Interviewer: What is the target?

Designer: Lipopolysaccharide heptosyltransferase II from Nitrospirota, or possibly one domain of it. The binder is a nanobody.

Interviewer: Here is the target sequence: MAKENVKTLLSQSIRTYSGDELKGYIVIVPSTSWQTKRWPAEYFGALITGLQIPSVITGGDADKEIAQKVMDSSKGNGIDLSGRTNLKELVALIAGAKAVVSNDSGPLHIAVALNIPVVALFGPTDPEKTGPYGWNRPGAYGLTVLRSPLNCSPCFKKTCKEPICMSSIPVKTVFEELRKYL

And the starting nanobody: QVQLVESGGGSVQAGGSLRLSCAASGQTSRIAAMGWFRQAPGKEREGVAALFTGIDLTYYADSVKGRFTVSLDNAKNTVYLQMNSLKPEDTALYYCAAARFAPRDILDPSEYNYWGQGTQVTVSA

This is the structural model for those sequences.
Amino acid sequence: MAKENVKTLLSQSIRTYSGDELKGYIVIVPSTSWQTKRWPAEYFGALITGLQIPSVITGGDADKEIAQKVMDSSKGNGIDLSGRTNLKELVALIAGAKAVVSNDSGPLHIAVALNIPVVALFGPTDPEKTGPYGWNRPGAYGLTVLRSPLNCSPCFKKTCKEPICMSSIPVKTVFEELRKYL
Amino acid sequence: QVQLVESGGGSVQAGGSLRLSCAASGQTSRIAAMGWFRQAPGKEREGVAALFTGIDLTYYADSVKGRFTVSLDNAKNTVYLQMNSLKPEDTALYYCAAARFAPRDILDPSEYNYWGQGTQVTVSA
């Protein structure tokens, strides 16, 4: 049931890409509870534009504003499903993805548990403490962890006077790592 | 559908320069990468230079690095190949190609969906 609901949502959106041909999609997780863990929405938008692959933006009702910013920056290449999936549907959506790019948030852990390739973005938090289970084990499936290059990372602060930690992770780097899984 | 039209080929002596152009028309908004490929007689088609249209990233075959420059004019949907310090081994039929989705290997011809008819480059000793 959840798998069929997700398929219905996607087929309506993907039809505008290349008719009915479904080559695969990626999942974008731009939302997180901490503003300091948020990779800029316009960076997600640039990533989507560069890939030209169907890119599904996730989130709950509270994340619709962030999702819209990603959509606005993607020049119409994204698919906004924020507020349109329950937990079972989110799991089904991630299970069908070719890859996931995510801030340090709950959906990241779902993707790793399902062995879906992931590019995970860490700024104020430390993947040793908050990262997905097994992220540093030999033989870990398609998990790329990108950390802020700033000396203050990790700080574990929910607020920051100069919140440039996440924006210091370049779009070019995320793009190069993500396309290895496509 | 996307149509690609190459121009700028010709004959030049070693050490000379040529500039190839490739004008794209049709559904160009769904193109992730464009590039130049070449095929010499008796050889397989090989990647020469390519770029991602949505991100300013360029890639070159080792044999042409420092001599060739690929660039994109988004307003004209035209990709260029500036070829300097040409050598006889650069002699080939040069093709413009476009990919719908970002290639895993941008110099792999098998990842490209649309192809031009090719333009001949001949470099004499």
């Amino acid at each position: 049931m959840a798998k069929e609901n997700v398929k219905t949502l996607l087929s309506q959106s993907i039809r505008t890409y290349s008719g009915d041909e479904l080559k695969g999609y990626i999942v974008i997780v731009p939302s997180t509870s901490w503003q300091t863990k948020r990779w800029p929405a316009e960076y997600f938008g640039a990533l989507i534009t560069g890939l030209q692959i169907p890119s599904v933006i996730t989130g709950g009702d509270a994340d619709k504003e962030i999702a819209q910013k990603v959509m606005d920056s993607s020049k119409g290449n994204g698919i906004d499903l924020s507020g349109r999936t329950n937990l079972k549907e989110l799991v089904a959506l991630i299970a069908g993805a070719k890859a996931v790019v995510s801030n340090d948030s709950g959906p990241l852990h779902i993707a790793v548990a399902l062995n879906i390739p992931v590019v995970a973005l860490f700024g104020p938090t430390d993947p040793e403490k908050t990262g997905p289970y097994g992220w540093n084990r030999p033989g870990a499936y398609g998990l790329t962890v990108l950390r802020s290059p700033l000396n203050c990372s990790p700080c574990f602060k929910k607020t920051c006077k100069e919140p440039i930690c996440m924006s210091s992770i370049p779009v070019k780097t995320v793009f190069e790592e993500l396309r290895k899984y496509l | 559908q996307v149509q690609l039209v190459e121009s700028g080929g010709g004959s030049v002596q070693a050490g000379g320069s040529l500039r190839l152009s490739c004008a794209a028309s049709g559904q160009t908004s769904r193109i992730a990468a464009m590039g130049w490929f070449r095929q010499a007689p008796g050889k397989e088609r090989e990647g020469v230079a390519a770029l991602f249209t949505g991100i300013d990233l360029t890639y070159y075959a080792d044999s042409v690095k420092g001599r060739f420059t690929v660039s994109l004019d988004n307003a004209k949907n035209t990709v260029y190949l500036q070829m300097n310090s040409l050598k006889p081994e650069d002699t080939a039929l040069y093709y413009c190609a476009a990919a719908r989705f970002a290639p895993r290997d941008i110099l792999d011809p098998s990842e490209y969906n649309y192809w031009g008819q090719g333009t001949q480059v001949t470099v004499s000793a």

Where do they meet?

Designer: Numbering sequentially along each chain, the target offers a helix bearing Lys172, Phe175, Glu176, Arg179 and Lys180, a neighbouring stretch from Gly50 to Ile53, and a patch around Tyr17 and Lys23. The nanobody reaches them with all three CDR loops. Every structure and change in binding here is computed, not measured. The best design so far is the reference, and each step builds on it.

Interviewer: Is complex formation favoured or disfavoured by F52V with R104Y?

Designer: Disfavoured, by prediction. The binder's Phe52, in CDR2, lies against target Phe175 and Arg179, while its Arg104, in CDR3, hydrogen-bonds with Arg179 and the Lys180 backbone. The variant has no reliable docked arrangement. Lost aromatic surface or lost charge could be responsible.

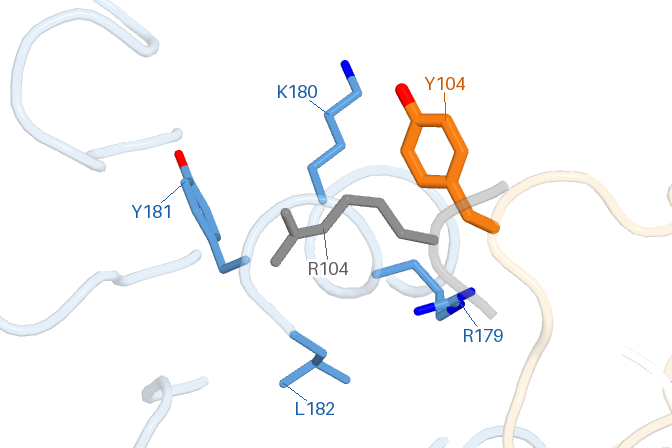
R104Y near target Arg179, Lys180, Tyr181 and Leu182, with the old side chain gray, the new one orange and target residues blue. These views use one predicted model apiece and draw its polar contacts as dashes; only those that persist from model to model count as bonds in the text.

Interviewer: What would you expect L57T to do to binding strength?

Designer: Probably weaken it. Leu57, in the binder's CDR2, rests on target Lys172, Phe175 and Glu176. Threonine is shorter and more polar, so it likely covers that helix face poorly, and the binding mode becomes uncertain.

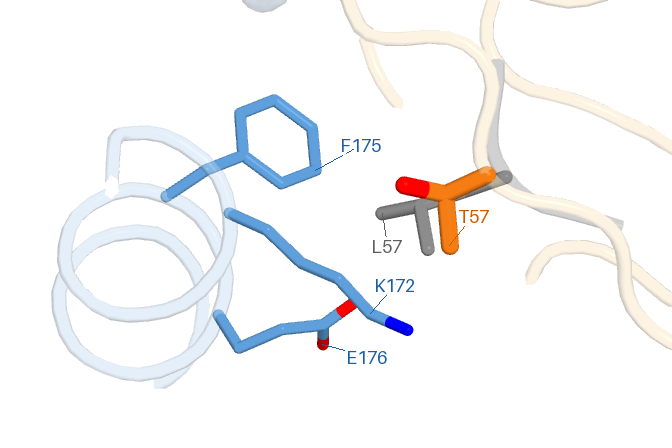
L57T beside target Lys172, Phe175 and Glu176.

Interviewer: Consider R100Q. Does it raise, lower or preserve binding?

Designer: It is predicted to lower it. The binder's Arg100, in CDR3, only grazes target Tyr17, Ser18, Glu21 and Gln52, so the contacts hardly explain why glutamine leaves the docking unresolved. Perhaps positive charge near Glu21 helps.

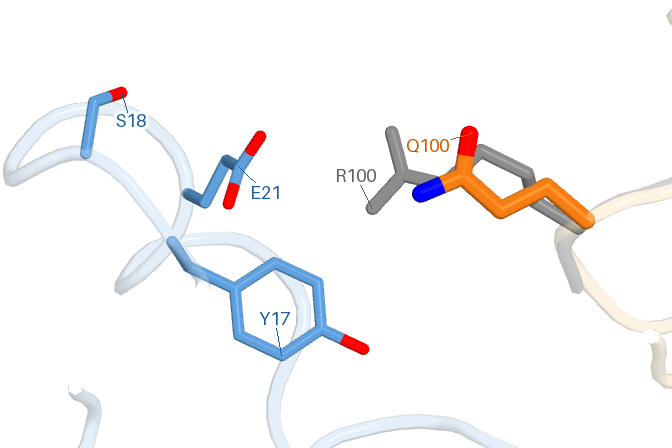
R100Q beside target Tyr17, Ser18 and Glu21.

Interviewer: Does L57G with R104W improve binding, or is it a liability?

Designer: A predicted liability, with no settled placement. Glycine removes the binder side chain covering target Phe175, and tryptophan puts a bulky ring where arginine bonds to the Lys180 backbone. Either could contribute.

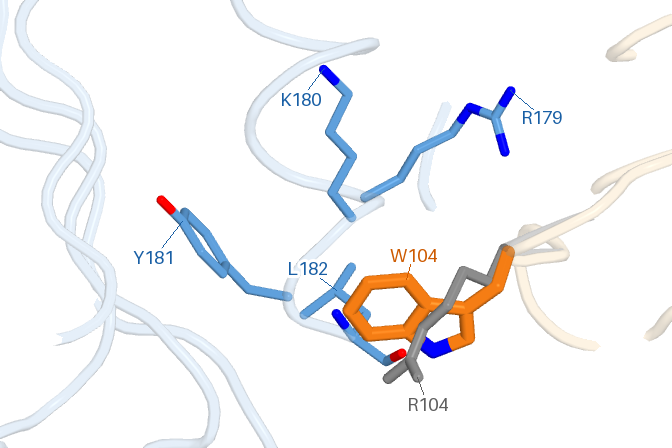
R104W laid onto the earlier design's pose, near target Arg179, Lys180, Tyr181 and Leu182.

Interviewer: Does F52G with R100T bring a gain in affinity?

Designer: No, modelled affinity falls, and the docking is unreliable. The binder gives up both its ring against target Phe175 and Arg179 and its charge near Glu21, and I cannot separate the effects.

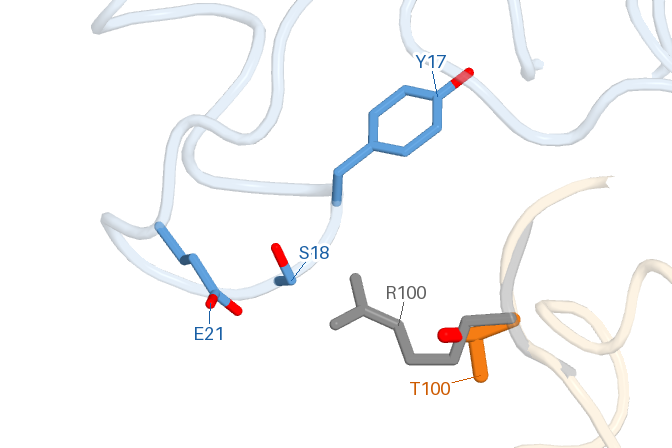
R100T laid onto the earlier design's pose, near target Tyr17, Ser18 and Glu21.

Interviewer: Do F52L and L57P together favour or disfavour the complex?

Designer: They are predicted to disfavour it. Both binder positions normally touch target Phe175, and the variant finds no dependable fit. Leucine lacks the flat ring, and proline may distort the CDR2 backbone.

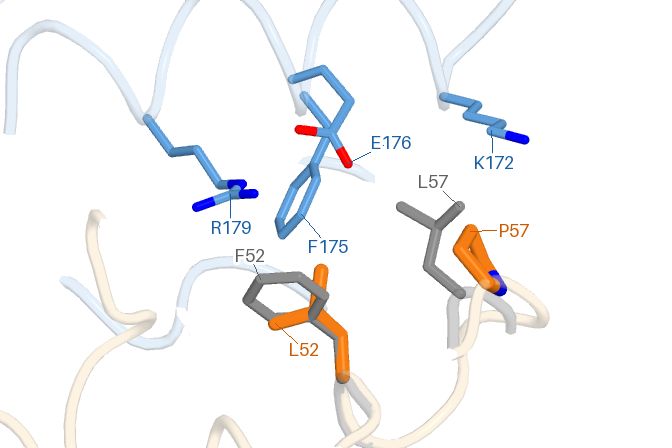
L57P and F52L laid onto the earlier design's pose, near target Lys172, Phe175, Glu176 and Arg179.

Interviewer: What should R100F do to binding, if anything?

Designer: Probably weaken it. A ring near target Tyr17 might seem attractive, but no convincing complex emerges. Glutamine and phenylalanine both fall short, which suggests arginine supplies charge or loop support that its faint contacts do not reveal.

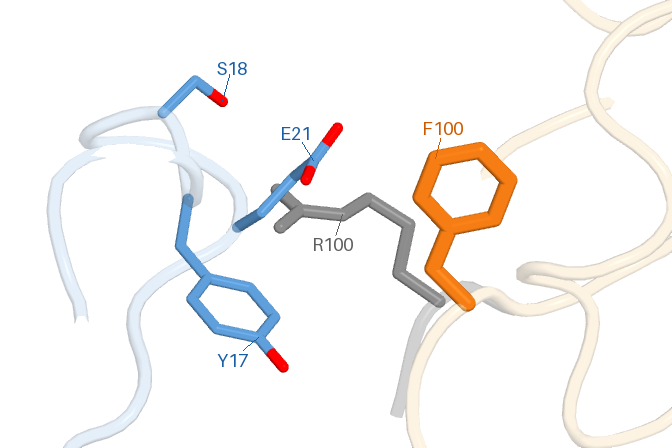
R100F beside target Tyr17, Ser18 and Glu21.

Interviewer: Take R104K. Is binding raised, lowered or preserved?

Designer: Raised, in the prediction, so this becomes the reference. Lysine keeps the binder's backbone hydrogen bond to target Arg179 but loses arginine's bond to the Lys180 backbone. Elsewhere, binder Asp56 gains a salt bridge with target Lys172, binder Tyr59 a hydrogen bond to Arg179, and binder Phe101 contact with Glu21. The slimmer cation may let the whole interface settle better.

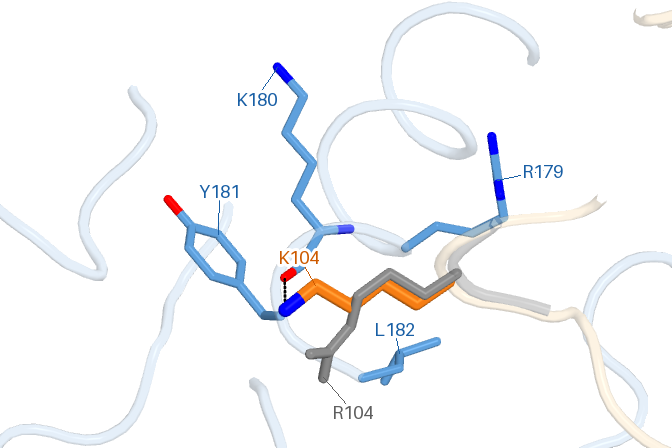
R104K beside target Arg179, Lys180, Tyr181 and Leu182.

Interviewer: Is Y59E an improvement or a liability?

Designer: A predicted liability on this reference. The binder's Tyr59, in CDR2, hydrogen-bonds to both target Glu176 and Arg179. Glutamate could attract the arginine but would repel Glu176, which may be why the docking becomes doubtful.

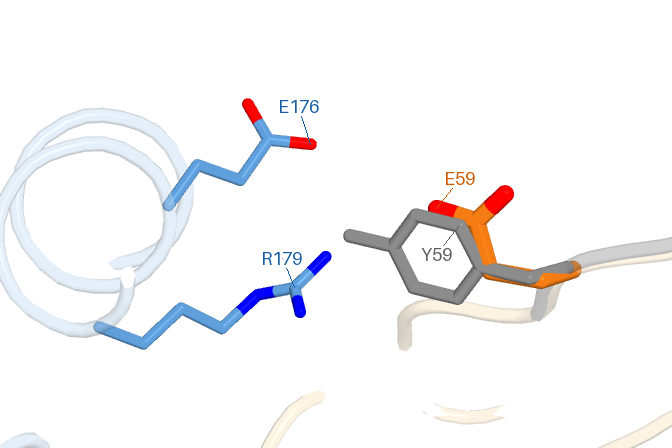
Y59E beside target Glu176 and Arg179.

Interviewer: With Lys104 in the binder, is L57T a gain-of-affinity replacement?

Designer: No, predicted affinity drops sharply. Leucine still lies across target Lys172, Phe175 and Glu176, and threonine again yields no trustworthy placement. That nonpolar cover seems needed in both backgrounds.

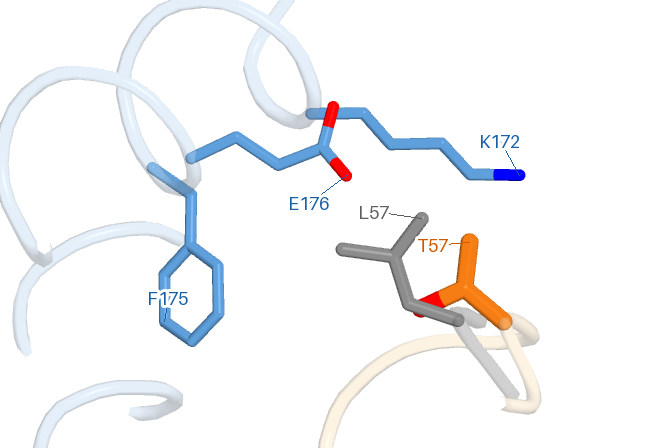
L57T laid onto the earlier design's pose, near target Lys172, Phe175 and Glu176.

Interviewer: Is complex formation favoured or disfavoured by R30K?

Designer: Disfavoured, in the model. The binder's Arg30, in CDR1, lies against target Tyr17. Lysine keeps the charge, yet the fit becomes uncertain, suggesting that arginine's flat guanidinium group suits the aromatic ring better.

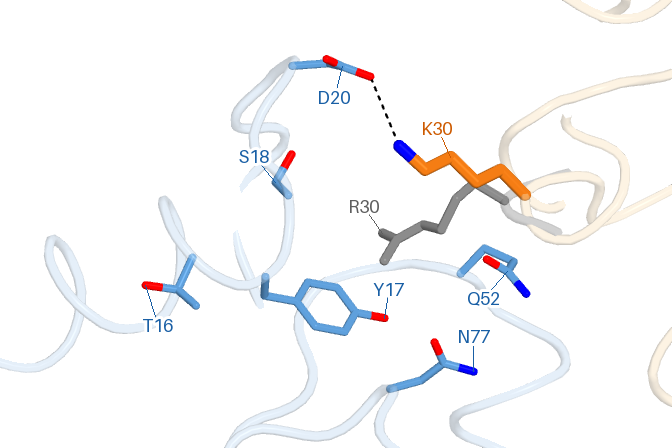
R30K among target Thr16, Tyr17, Ser18, Asp20, Gln52 and Asn77.

Interviewer: What do you expect from F52T?

Designer: Probably much weaker binding, with no clear docking. Here binder Phe52 changes alone, so the loss belongs to this replacement. A small polar side chain presumably cannot match the ring's broad contact with target Phe175 and Arg179.

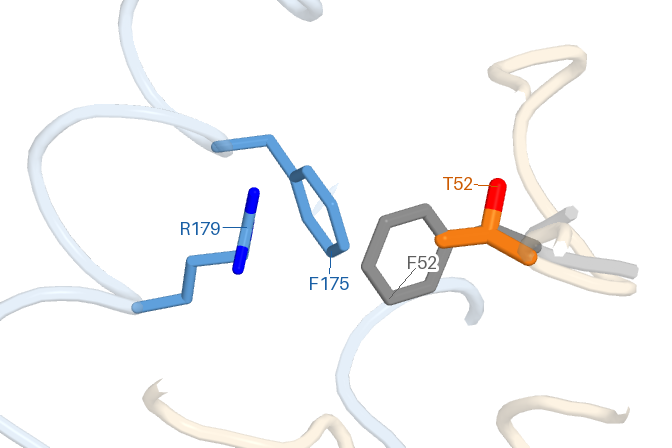
F52T beside target Phe175 and Arg179.

Interviewer: Consider I31M with L57T. Does binding rise, fall or hold?

Designer: It falls steeply in the prediction, and the complex is poorly defined. The binder's Ile31, in CDR1, merely brushes target Gln52. L57T already does comparable harm alone, so methionine offers no rescue, and its own effect is unknown.

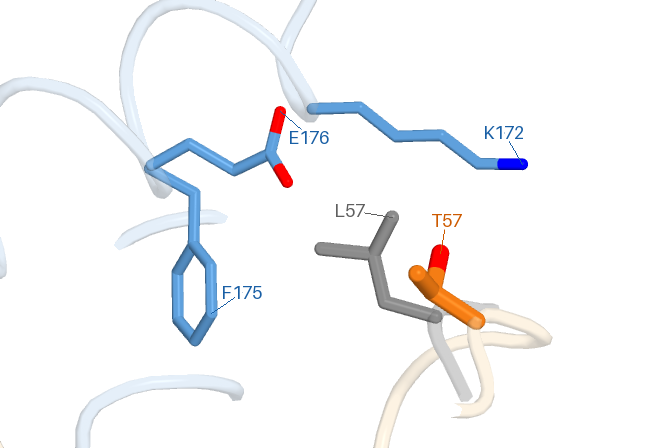
L57T laid onto the earlier design's pose, near target Lys172, Phe175 and Glu176.

Interviewer: Does P103A with S110A improve binding, or is it a liability?

Designer: It greatly improves predicted binding, and both replacements enter the reference. Both sit in CDR3. Ala103 keeps proline's backbone hydrogen bond to target Arg179, and position 110 has no lasting target contact before or after. Binder Ser29, through its backbone, and binder Arg100 gain hydrogen bonds to target Gln52, while binder Phe101 leaves Glu21. The loop may be reseating itself, but neither replacement can take the credit alone.

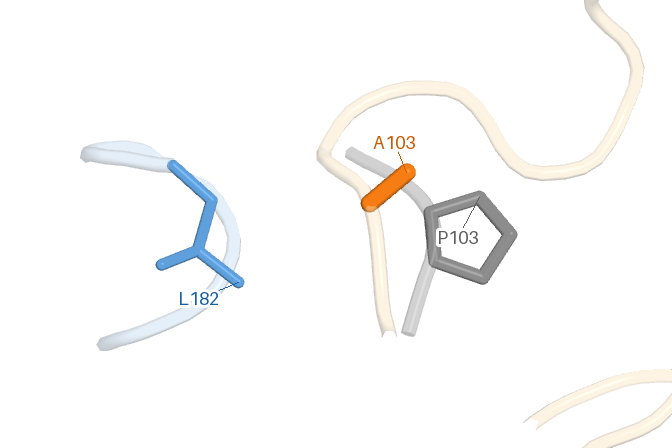
P103A beside target Leu182.

Interviewer: Is F52L with G54A a gain in affinity?

Designer: No, computed affinity is much reduced, with no credible placement. The binder loses its ring against target Phe175 and Arg179. Its Gly54, in CDR2, just skims target Gly50, where an added methyl might also crowd the fit.

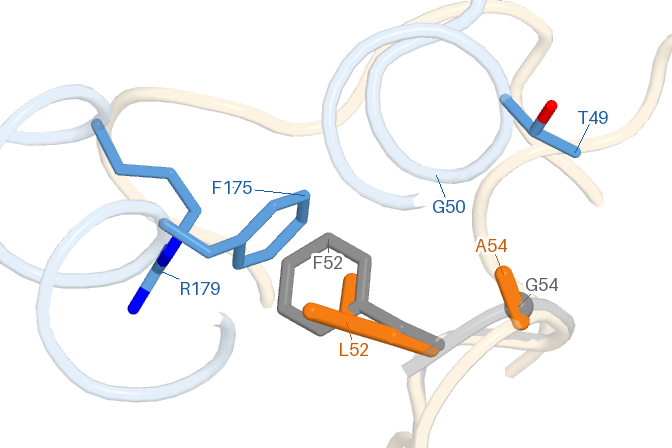
F52L and G54A laid onto the earlier design's pose, near target Thr49, Gly50, Phe175 and Arg179.

Interviewer: Does D56N favour or disfavour the complex?

Designer: It is predicted to disfavour it. In this reference, the binder's Asp56, in CDR2, makes a backbone hydrogen bond to target Lys172, whereas asparagine hardly reaches that residue. The negative charge probably helps hold the lysine close.

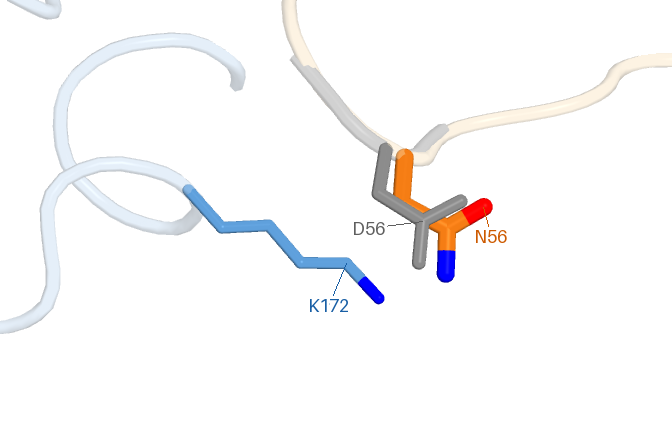
D56N beside target Lys172.

Interviewer: What would you expect Y59E to do on the present reference?

Designer: Probably strengthen binding, and it joins the reference. Binder Tyr59 now leans on and hydrogen-bonds to target Arg179, with no bond to Glu176. Glutamate turns that contact into a salt bridge, although binder Ala103 loses its backbone bond to Arg179. The reversal suggests that the CDR3 replacements shift position 59 toward the arginine, where an acid is welcome.

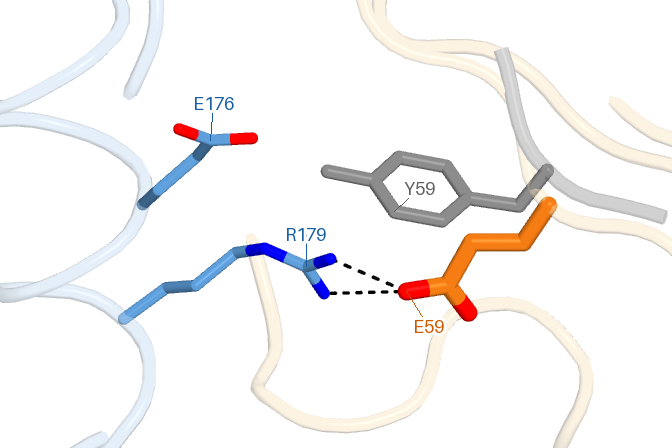
Y59E beside target Glu176 and Arg179.

Interviewer: Consider F52L with I55L. Does it raise, lower or preserve binding?

Designer: It lowers predicted binding substantially, leaving the docking unsettled. In CDR2, Phe52 meets target Phe175 and Arg179, and Ile55 meets Lys172 and Phe175. Both replacements stay hydrophobic, so shape seems to matter, though neither is tried alone.

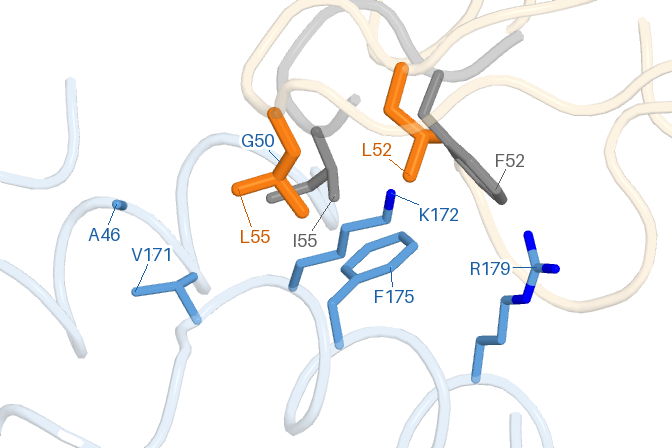
I55L and F52L among target Ala46, Gly50, Val171, Lys172, Phe175 and Arg179.

Interviewer: Which design comes out best overall?

Designer: The one carrying Y59E, P103A, R104K and S110A. Its predicted binding is far better than the start's, and its interface is modelled with confidence.

Its sequence is: QVQLVESGGGSVQAGGSLRLSCAASGQTSRIAAMGWFRQAPGKEREGVAALFTGIDLTEYADSVKGRFTVSLDNAKNTVYLQMNSLKPEDTALYYCAAARFAAKDILDPAEYNYWGQGTQVTVSA

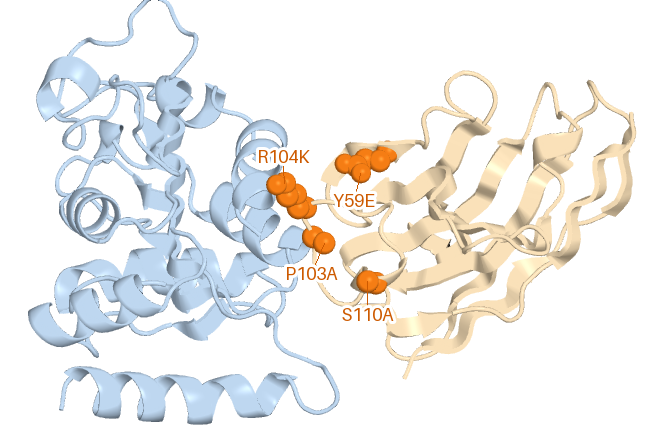
The final complex, with the target pale blue, the binder pale orange and side chains that differ from the start as orange spheres.

Interviewer: What does this target want from a binder?

Designer: The predictions favour nonpolar cover over target Phe175, supplied by binder Phe52, Ile55, Leu57 and Ala102. Keep the ring at 52 and the leucine at 57. Around that core they favour acids facing the target's basic residues: Asp56 near Lys172, Glu111 paired with Lys23, and Glu59 paired with Arg179, the last helping only after the binder gains Ala103 and Ala110.

They also favour binder Arg30 against target Tyr17, Arg100 bonded to target Gln52, and Lys104 beside target Arg179 and Lys180. Binder Phe101 covers target Leu22, Lys23, Gln52 and Ile53, the Ala102 backbone pairs with target Leu51, and binder Tyr114 bonds to target Asp20, though those binder positions are never varied.

Avoid small or polar side chains at binder positions 52 and 57, neutralising Asp56 or Arg100, and assuming that lysine and arginine are interchangeable. Aromatics at 104 look unpromising, but appear only alongside other replacements.